# Fitting a nanobody to a Kribbella repressor-like protein

An arginine juts from a helix of the target, the Tetracyclin repressor-like C-terminal domain-containing protein from Kribbella. Its charged tip and long hydrocarbon stem offer a binder two kinds of chemistry, and nearby lie a second helix and a proline-rich tail.

Target sequence: MTPDHPTDQNAVRNLDSPRQLADWAQTLVAHHKRQLASPAPSPRPAGIDDSSSASLHRTWDDLSAGFVSLQHKNLLVDGADPAVLATAFMAALQGGYLLSAIARHTGPLEIAVEMALRQVARSLTDEPPRPHDRSHR

Starting nanobody: EVQLVESGGGLVQPGGSLRLSCAASGGTSIMETMGWFRQAPGKEREFVAAITTSFGDTAYADSVKGRFTISADNSKNTAYLQMNSLKPEDTAVYYCAKGVFYEVDDWGQGTLVTVSS

Folding the sequences together gives this model.
Amino acid sequence: MTPDHPTDQNAVRNLDSPRQLADWAQTLVAHHKRQLASPAPSPRPAGIDDSSSASLHRTWDDLSAGFVSLQHKNLLVDGADPAVLATAFMAALQGGYLLSAIARHTGPLEIAVEMALRQVARSLTDEPPRPHDRSHR
Amino acid sequence: EVQLVESGGGLVQPGGSLRLSCAASGGTSIMETMGWFRQAPGKEREFVAAITTSFGDTAYADSVKGRFTISADNSKNTAYLQMNSLKPEDTAVYYCAKGVFYEVDDWGQGTLVTVSS
Repeated sequence: MTPDHPTDQNAVRNLDSPRQLADWAQTLVAHHKRQLASPAPSPRPAGIDDSSSASLHRTWDDLSAGFVSLQHKNLLVDGADPAVLATAFMAALQGGYLLSAIARHTGPLEIAVEMALRQVARSLTDEPPRPHDRSHR
Repeated sequence: EVQLVESGGGLVQPGGSLRLSCAASGGTSIMETMGWFRQAPGKEREFVAAITTSFGDTAYADSVKGRFTISADNSKNTAYLQMNSLKPEDTAVYYCAKGVFYEVDDWGQGTLVTVSS
């Protein structure tokens, strides 16, 4: 699950914006696509290489911290719960990896990630794209 | 790099309709959003409509709700803005925009829409 960002730091632990979460998720899809293109055998559906439950817990904790970071920045609506969002996101990732390994392509992971990000979007205080000064400074 | 090619602008009488198109080239992103902004002379660029292309979630400025409809054809990487019941105050240069969540990454060149008798 954490193929490119192992132990000490995770890009999602201190999120400044929801864009960073989407970017991080896209790196997971890209990495998994490379894994599935490898000729090396996969003896079981390893959409998660569950080589350790510690790695899964670390990613889950990092997501929780990331959503807390968004909350502290007033980017989540008052009813949003960072732990619930992190758990749902983590569950989507695990299911997406499993189904992608079975299917031998990243389609299921892409669907799962997009669905999870859509749910995050519904919990954000931001509105759809608007012209900011930075777009035309 | 992404390039956005807009078309469909022109002159139309009040009450008329126009359909704008915006074809995107380049790669796609998770939670990709396409939309339109417009800029009337002497005014700041303002949001018109947006669609999250994967799920079809839409948003509209209050001034266009019920009159404009945004849609996407993902097989062509193209978004469309159907503008009905046009009013003189809809006169502006319309800019296609593409981004992720609510951050615009790329702008089109603009297409002029003029609503006049």

That arginine is target R118. Residues are numbered sequentially along each chain, not by an antibody scheme. Every structure and every effect on binding here is a computed prediction rather than a measurement. Each variant is made from, and compared with, the best design so far, called the incumbent.

## 1. I30→E, T33→N, D57→N

What happens when the binder takes I30→E and T33→N in CDR1, plus D57→N in CDR2?

Result: Predicted affinity decreases sharply, and the starting design remains the incumbent. There, I30 rests against target Q26 and L117, T33 meets target P129, and D57 forms a salt bridge with target R118. The variant cannot be placed reliably. Adding charge beside a leucine and removing it beside an arginine could both be costly.

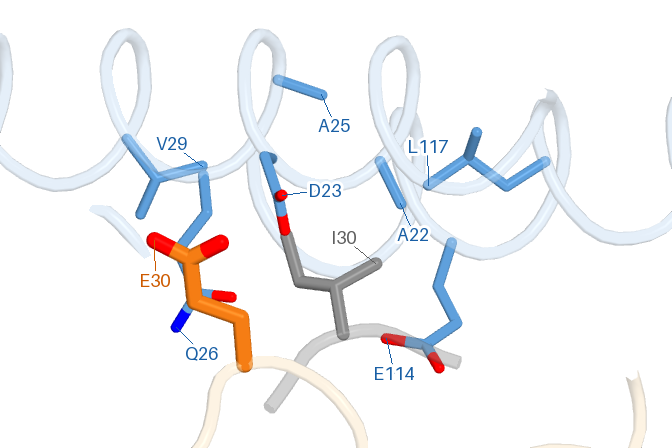
I30→E laid onto the incumbent's pose near target Q26 and L117, with the old side chain gray, the new one orange and target residues blue. Here and below, any dashes link polar atoms that lie close in one sampled model; a bond that most other predictions lack is treated as absent in the text.

## 2. D57→L

How does the binder fare with D57→L alone in CDR2?

Result: It comes out far behind in the prediction, with no dependable pose. Leucine is close to aspartate in size but cannot pair with the charge of target R118. As nothing else changes, the salt bridge appears to be an anchor.

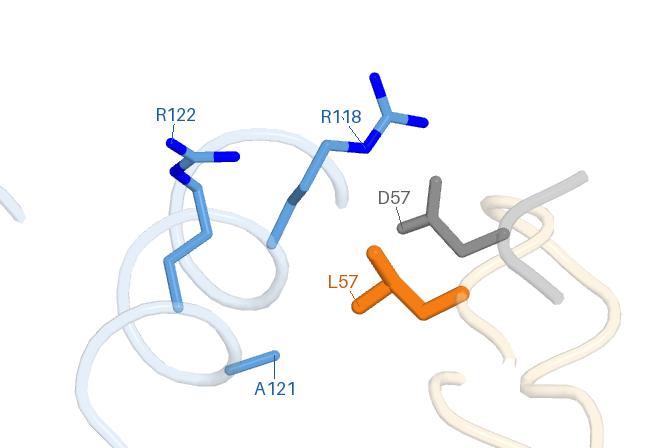
D57→L beside target R118, A121 and R122.

## 3. S54→Y, F101→P, D105→Q

What follows from S54→Y in CDR2 with F101→P and D105→Q in CDR3?

Result: The modelled interface deteriorates severely. In the incumbent, S54 hydrogen-bonds to target E114, D105 pairs with target R19, and F101 fills a hydrophobic patch of target P18, A22, L117, A121 and L124. The variant's position is uncertain. Losing that ring is a plausible cause, though the other substitutions may contribute.

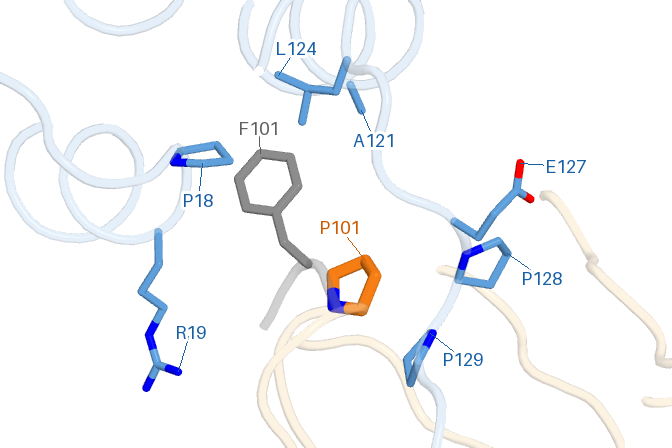
F101→P overlaid on the incumbent's pose, near target P18, A121 and L124.

## 4. F55→W

Does a larger ring in CDR2, F55→W, make a difference?

Result: Predicted affinity is about the same, so the incumbent stays. F55 lies against target E114 and R118, whereas tryptophan keeps only R118. Either flat ring seems able to cover the arginine, with no evident reward for extra size.

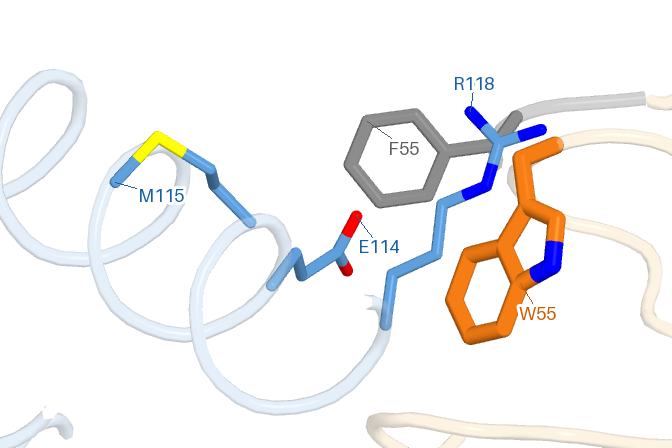
F55→W with target E114, M115 and R118.

## 5. I30→N, F55→R, Y102→M

What about a substitution in each CDR: I30→N, F55→R and Y102→M?

Result: Predicted affinity is much lower, and no reliable arrangement emerges. Asparagine puts a polar group where I30 meets target L117, while arginine brings positive charge to where F55 meets target R118. Methionine removes the ring lying along target E127, P128 and P129. Any of these could explain the loss.

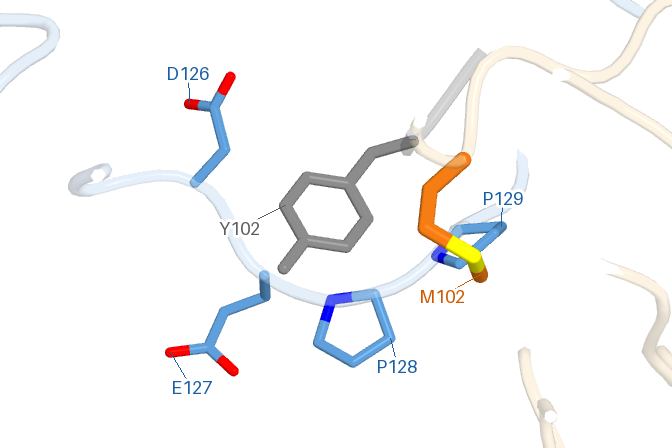
Y102→M on the incumbent's pose, beside target E127, P128 and P129.

## 6. Y102→F

What does removing a hydroxyl from CDR3, through Y102→F, do?

Result: The prediction is essentially level, and the incumbent is kept. Phenylalanine retains target P129 but gives up E127 and P128. Elsewhere, binder I30 shifts from target L117 to E114. The hydroxyl appears dispensable here.

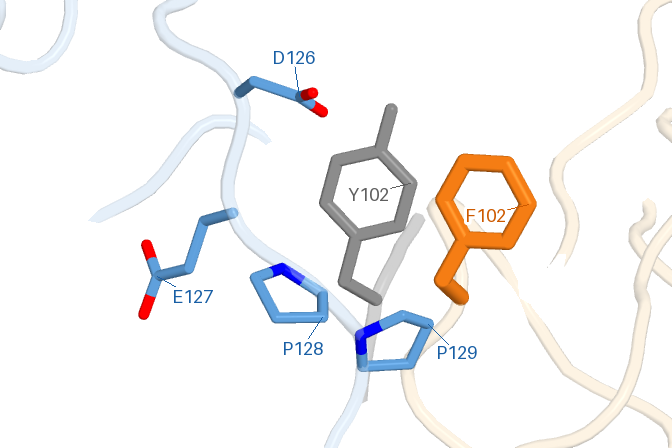
Y102→F alongside target D126 through P129.

## 7. Y102→P, V104→G

How does CDR3 respond to Y102→P with V104→G?

Result: This variant falls far behind in the prediction. In the incumbent, Y102 lies along the target's tail and V104 only grazes target P129. The new contacts cannot be established. Proline restricts a backbone and glycine loosens it, so the loop may lose its shape as well as a ring.

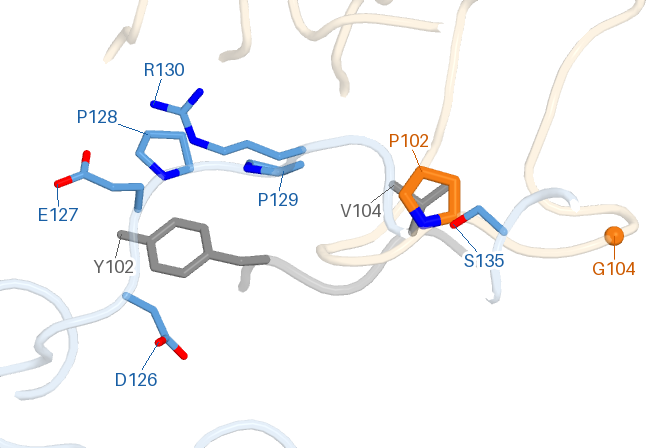
Y102→P and V104→G laid onto the incumbent's pose, near target E127 through R130.

## 8. S54→E, E103→Q

What if CDR2 gains a charge through S54→E while CDR3 loses one through E103→Q?

Result: Predicted affinity decreases greatly, leaving no trustworthy pose. S54 hydrogen-bonds to target E114 in the incumbent, so a glutamate there would probably face repulsion. E103 lies against target R19, where neutral glutamine would offer less attraction. The two effects cannot be separated.

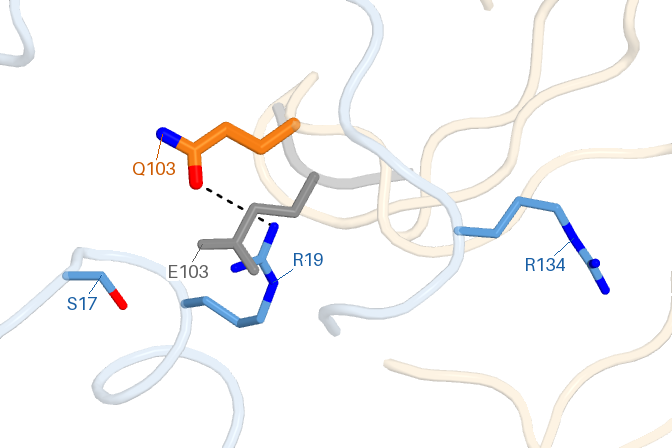
E103→Q with target S17, R19 and R134.

## 9. I30→V, F55→W, F101→Q

Where do I30→V, F55→W and F101→Q, spread across the CDRs, leave the binder?

Result: It comes out behind in the prediction and has no settled pose. F55→W is neutral alone, which points toward the other substitutions. Valine has less reach toward target Q26 and L117, and polar glutamine seems a poor match for the hydrophobic patch around binder F101.

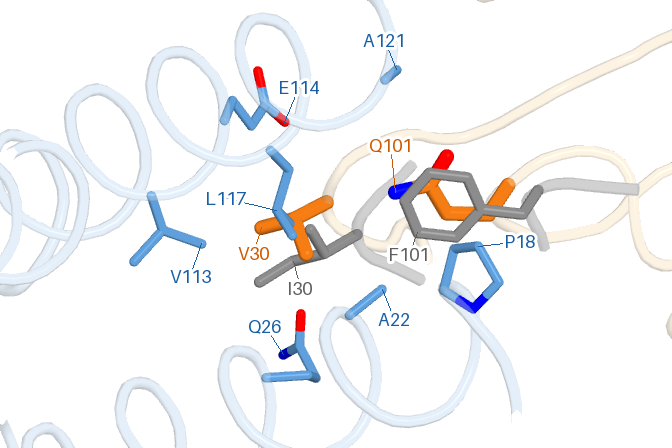
I30→V and F101→Q among target P18, A22, Q26, L117 and A121.

## 10. M31→L, D57→Y

What comes of M31→L in CDR1 together with D57→Y in CDR2?

Result: The modelled interface deteriorates sharply, and the binder's placement is unclear. M31 normally touches target L117 and R118, and branched leucine may fit differently. Tyrosine also removes the charge that pairs with R118. Variant 2 suggests that this loss could suffice, so little is learned about leucine.

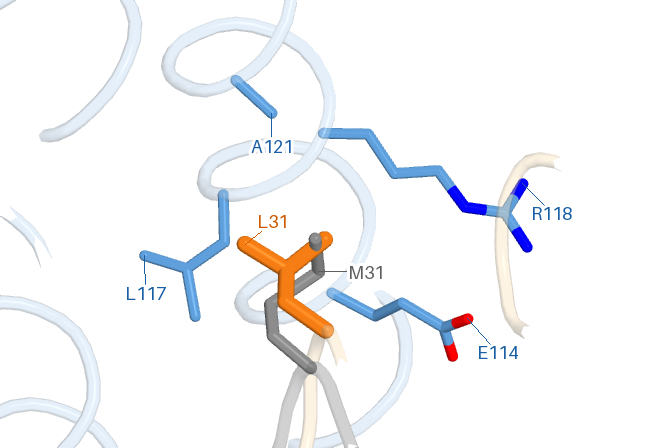
M31→L near target E114, L117, R118 and A121.

## 11. I30→L

Does moving a side-chain branch in CDR1, with I30→L, matter?

Result: Predicted affinity increases, and this variant becomes the incumbent. L30 keeps target Q26 and L117, adds A25 and E114, and makes a backbone hydrogen bond to Q26. Leucine branches farther from the backbone than isoleucine, which may let it settle better between the helices.

Other contacts shift too. Binder Y102 now rests on target L124, E103 forms a salt bridge with target R19, and T33 and A59 lose steady contact with the tail.

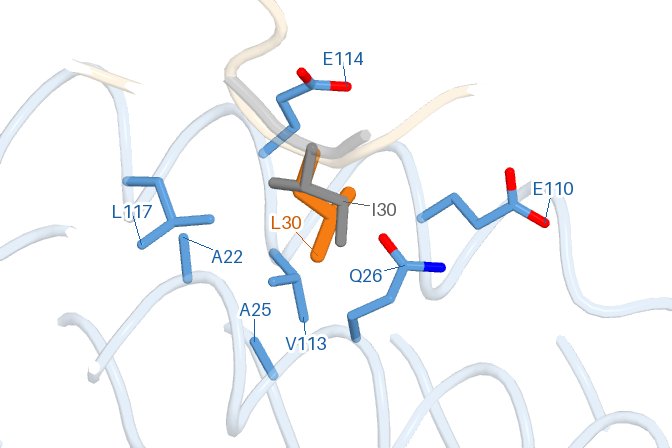
I30→L among target A25, Q26, E114 and L117.

## 12. S29→Q, M31→I

What do S29→Q and M31→I do on either side of that leucine?

Result: Predicted affinity is lower, so neither is kept. Q29, like serine before it, only brushes the target. I31 holds target L117 but loses methionine's contact with R118 and the backbone hydrogen bond to E114.

Binder L30 and F101 both slip off target L117. That loosening may outweigh the gains, which include a backbone hydrogen bond from binder T28 to target Q26 and a salt bridge from D57 to target R122.

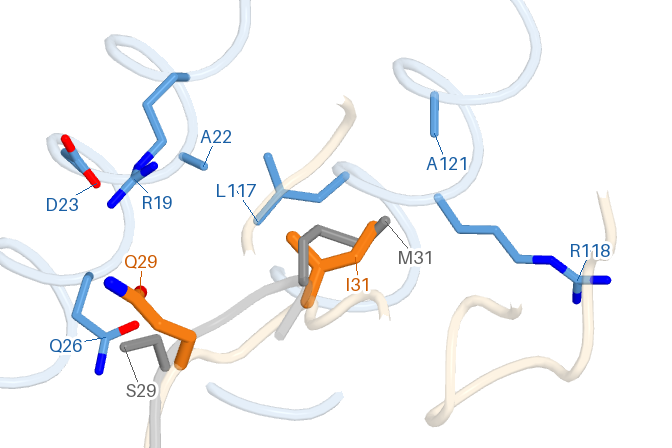
S29→Q and M31→I with target R19, Q26, L117 and R118.

## 13. L30→F, M31→I, Y102→N

How do L30→F and M31→I in CDR1 combine with Y102→N in CDR3?

Result: The modelled interface deteriorates, and no pose is convincing. Phenylalanine may be too bulky for leucine's place between target Q26 and L117, and asparagine offers less hydrophobic surface to target L124. I31 may again disturb the contact with target R118.

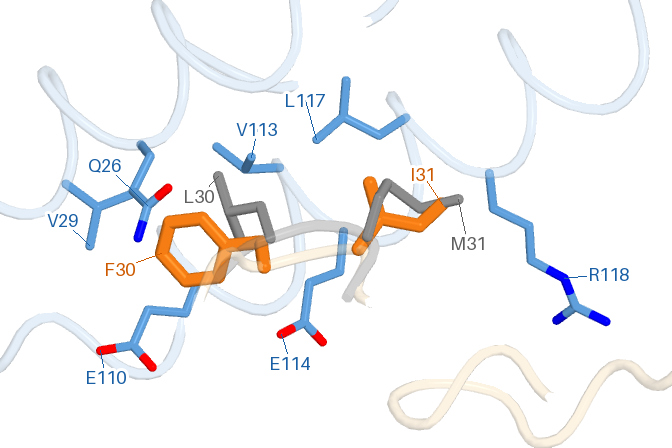
L30→F and M31→I near target Q26, E114, L117 and R118.

## 14. L30→G, D57→F, E103→L

What is the effect of L30→G, D57→F and E103→L, one in each CDR?

Result: Predicted affinity is far lower. Glycine removes the side chain between the target's helices, while the other substitutions remove the acids paired with target R118 and R19. With no reliable model of the variant, these remain likely causes of unknown weight.

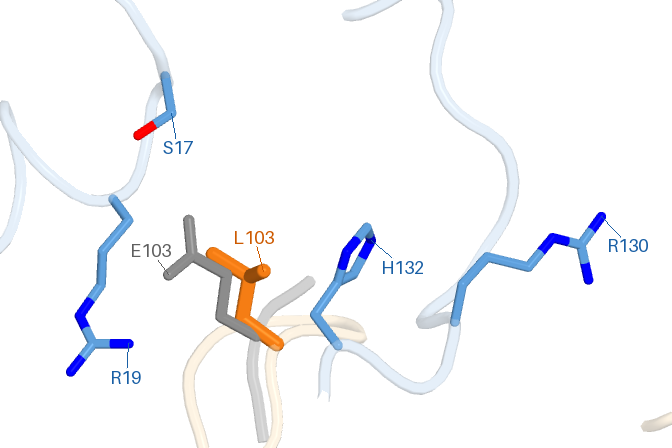
E103→L overlaid on the incumbent's pose, near target R19, R130 and H132.

## 15. D57→L, A59→L, V104→S

And if CDR2 takes D57→L and A59→L while CDR3 takes V104→S?

Result: The prediction puts this variant far behind, without a clear pose. In the incumbent, A59 has no steady partner, and V104 bonds to target R134 through backbone, which serine could also do. D57→L is already damaging alone, so losing the bridge to target R118 is the simplest explanation.

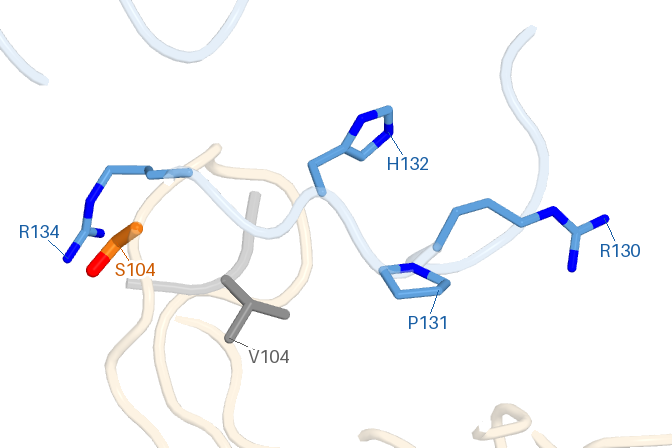
V104→S on the incumbent's pose, beside target R130, P131, H132 and R134.

## 16. F101→Y, Y102→R

What happens with the adjacent CDR3 substitutions F101→Y and Y102→R?

Result: The modelled interface improves, and both pass into the new incumbent. Y101 keeps the whole hydrophobic patch and adds a hydrogen bond to the backbone of target L117. R102 retains target L124, reaches P129 and hydrogen-bonds to the backbone of T125. Each adds a polar tip while preserving packing, so either or both could be responsible.

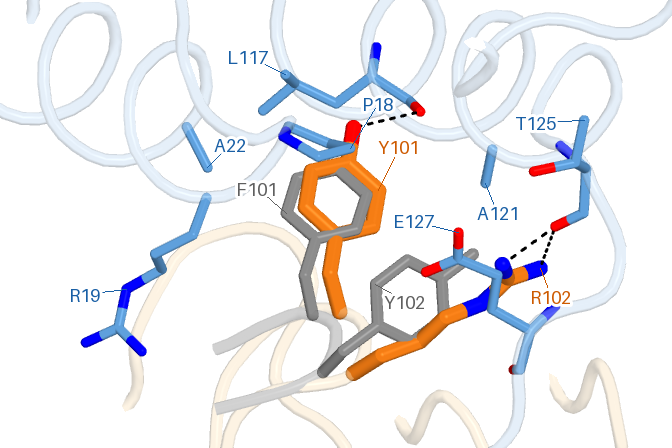
F101→Y and Y102→R with target P18, A22, L117, A121 and T125.

## 17. S29→Q, T33→W

How does S29→Q fare when paired with T33→W in CDR1?

Result: The pair comes out ahead in the prediction and is carried forward. T33 has no steady contact, but W33 reaches target P129, and aromatic faces generally suit proline rings. Q29 only skims the target, around R19, D23, Q26 and E114. Meanwhile, binder R102 trades P129 for a salt bridge with target E127. The contacts hint at tryptophan, but no variant isolates it.

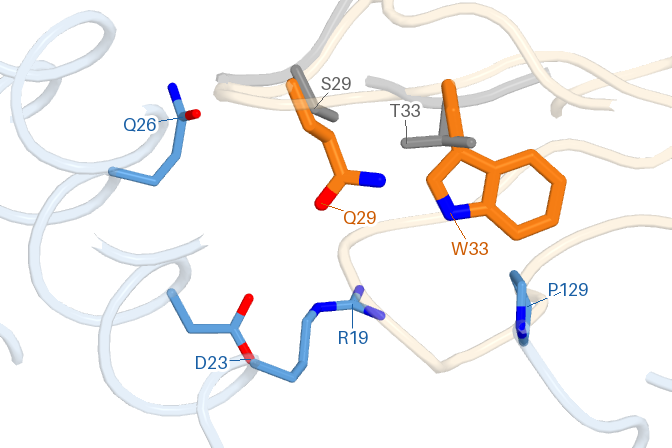
S29→Q and T33→W with target R19, D23, Q26 and P129.

## 18. M31→I, M34→T, T52→I

What do M31→I and M34→T in CDR1 bring alongside T52→I in CDR2?

Result: Predicted affinity is higher, making this the incumbent. Like methionine, I31 touches target E114, L117 and R118 and keeps the backbone hydrogen bond to E114. Binder positions 34 and 52 have no steady target contact before or after, so the contacts do not explain the gain. M31→I also appears in variants 12 and 13, and its own contribution remains unknown.

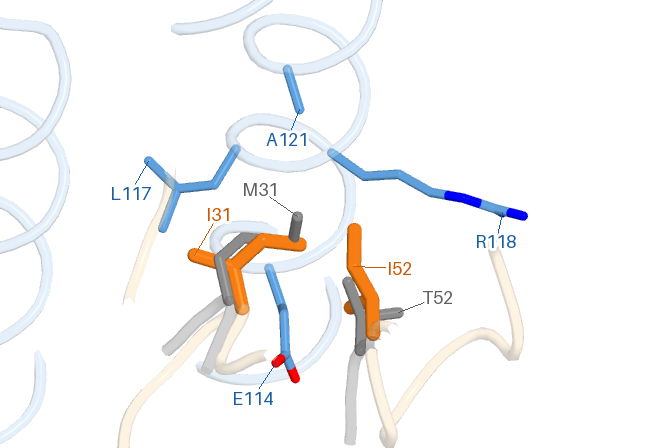
M31→I and T52→I with target E114, L117, R118 and A121.

## What the predictions favor

Variant 18 is the best overall, with a confidently modelled interface and much higher predicted affinity than the start. It carries S29→Q, I30→L, M31→I, T33→W, M34→T, T52→I, F101→Y and Y102→R.

Final nanobody: EVQLVESGGGLVQPGGSLRLSCAASGGTQLIEWTGWFRQAPGKEREFVAAIITSFGDTAYADSVKGRFTISADNSKNTAYLQMNSLKPEDTAVYYCAKGVYREVDDWGQGTLVTVSS

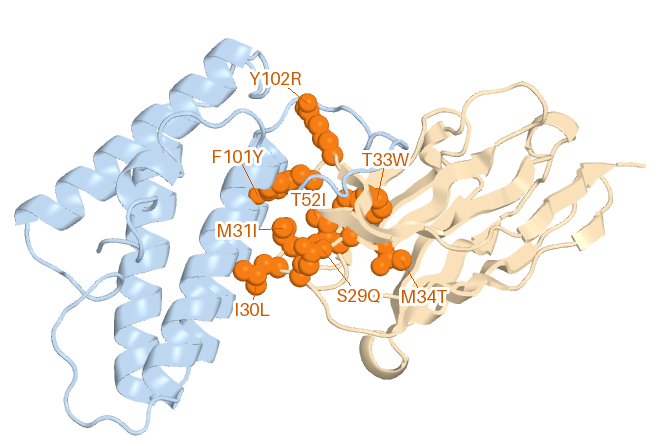
The whole final complex, with the target pale blue, the binder pale orange and side chains that differ from the start as orange spheres.

Against the target's helices, the predictions favor closely fitted hydrophobic side chains: leucine at binder position 30, methionine or isoleucine at 31, and aromatic rings at 55 and 101. Tyrosine at 101 also reaches the target's backbone with a hydrogen bond.

Around that core, they favor acids facing the target's arginines. The clearest case is binder D57, which pairs with target R118 and R122 in the final model, while binder E103 and D105 pair with target R19. Along the tail, binder W33 and framework F37, F47 and W107 cover the target's prolines, and binder R102 engages target T125 and E127.

Above all, the predictions argue against removing the charge at binder position 57. With less certainty, because these substitutions come in groups, they also disfavor losing the ring at 101, a polar residue or glycine at 30, proline or glycine in the middle of CDR3, and like charges facing target E114 or R118.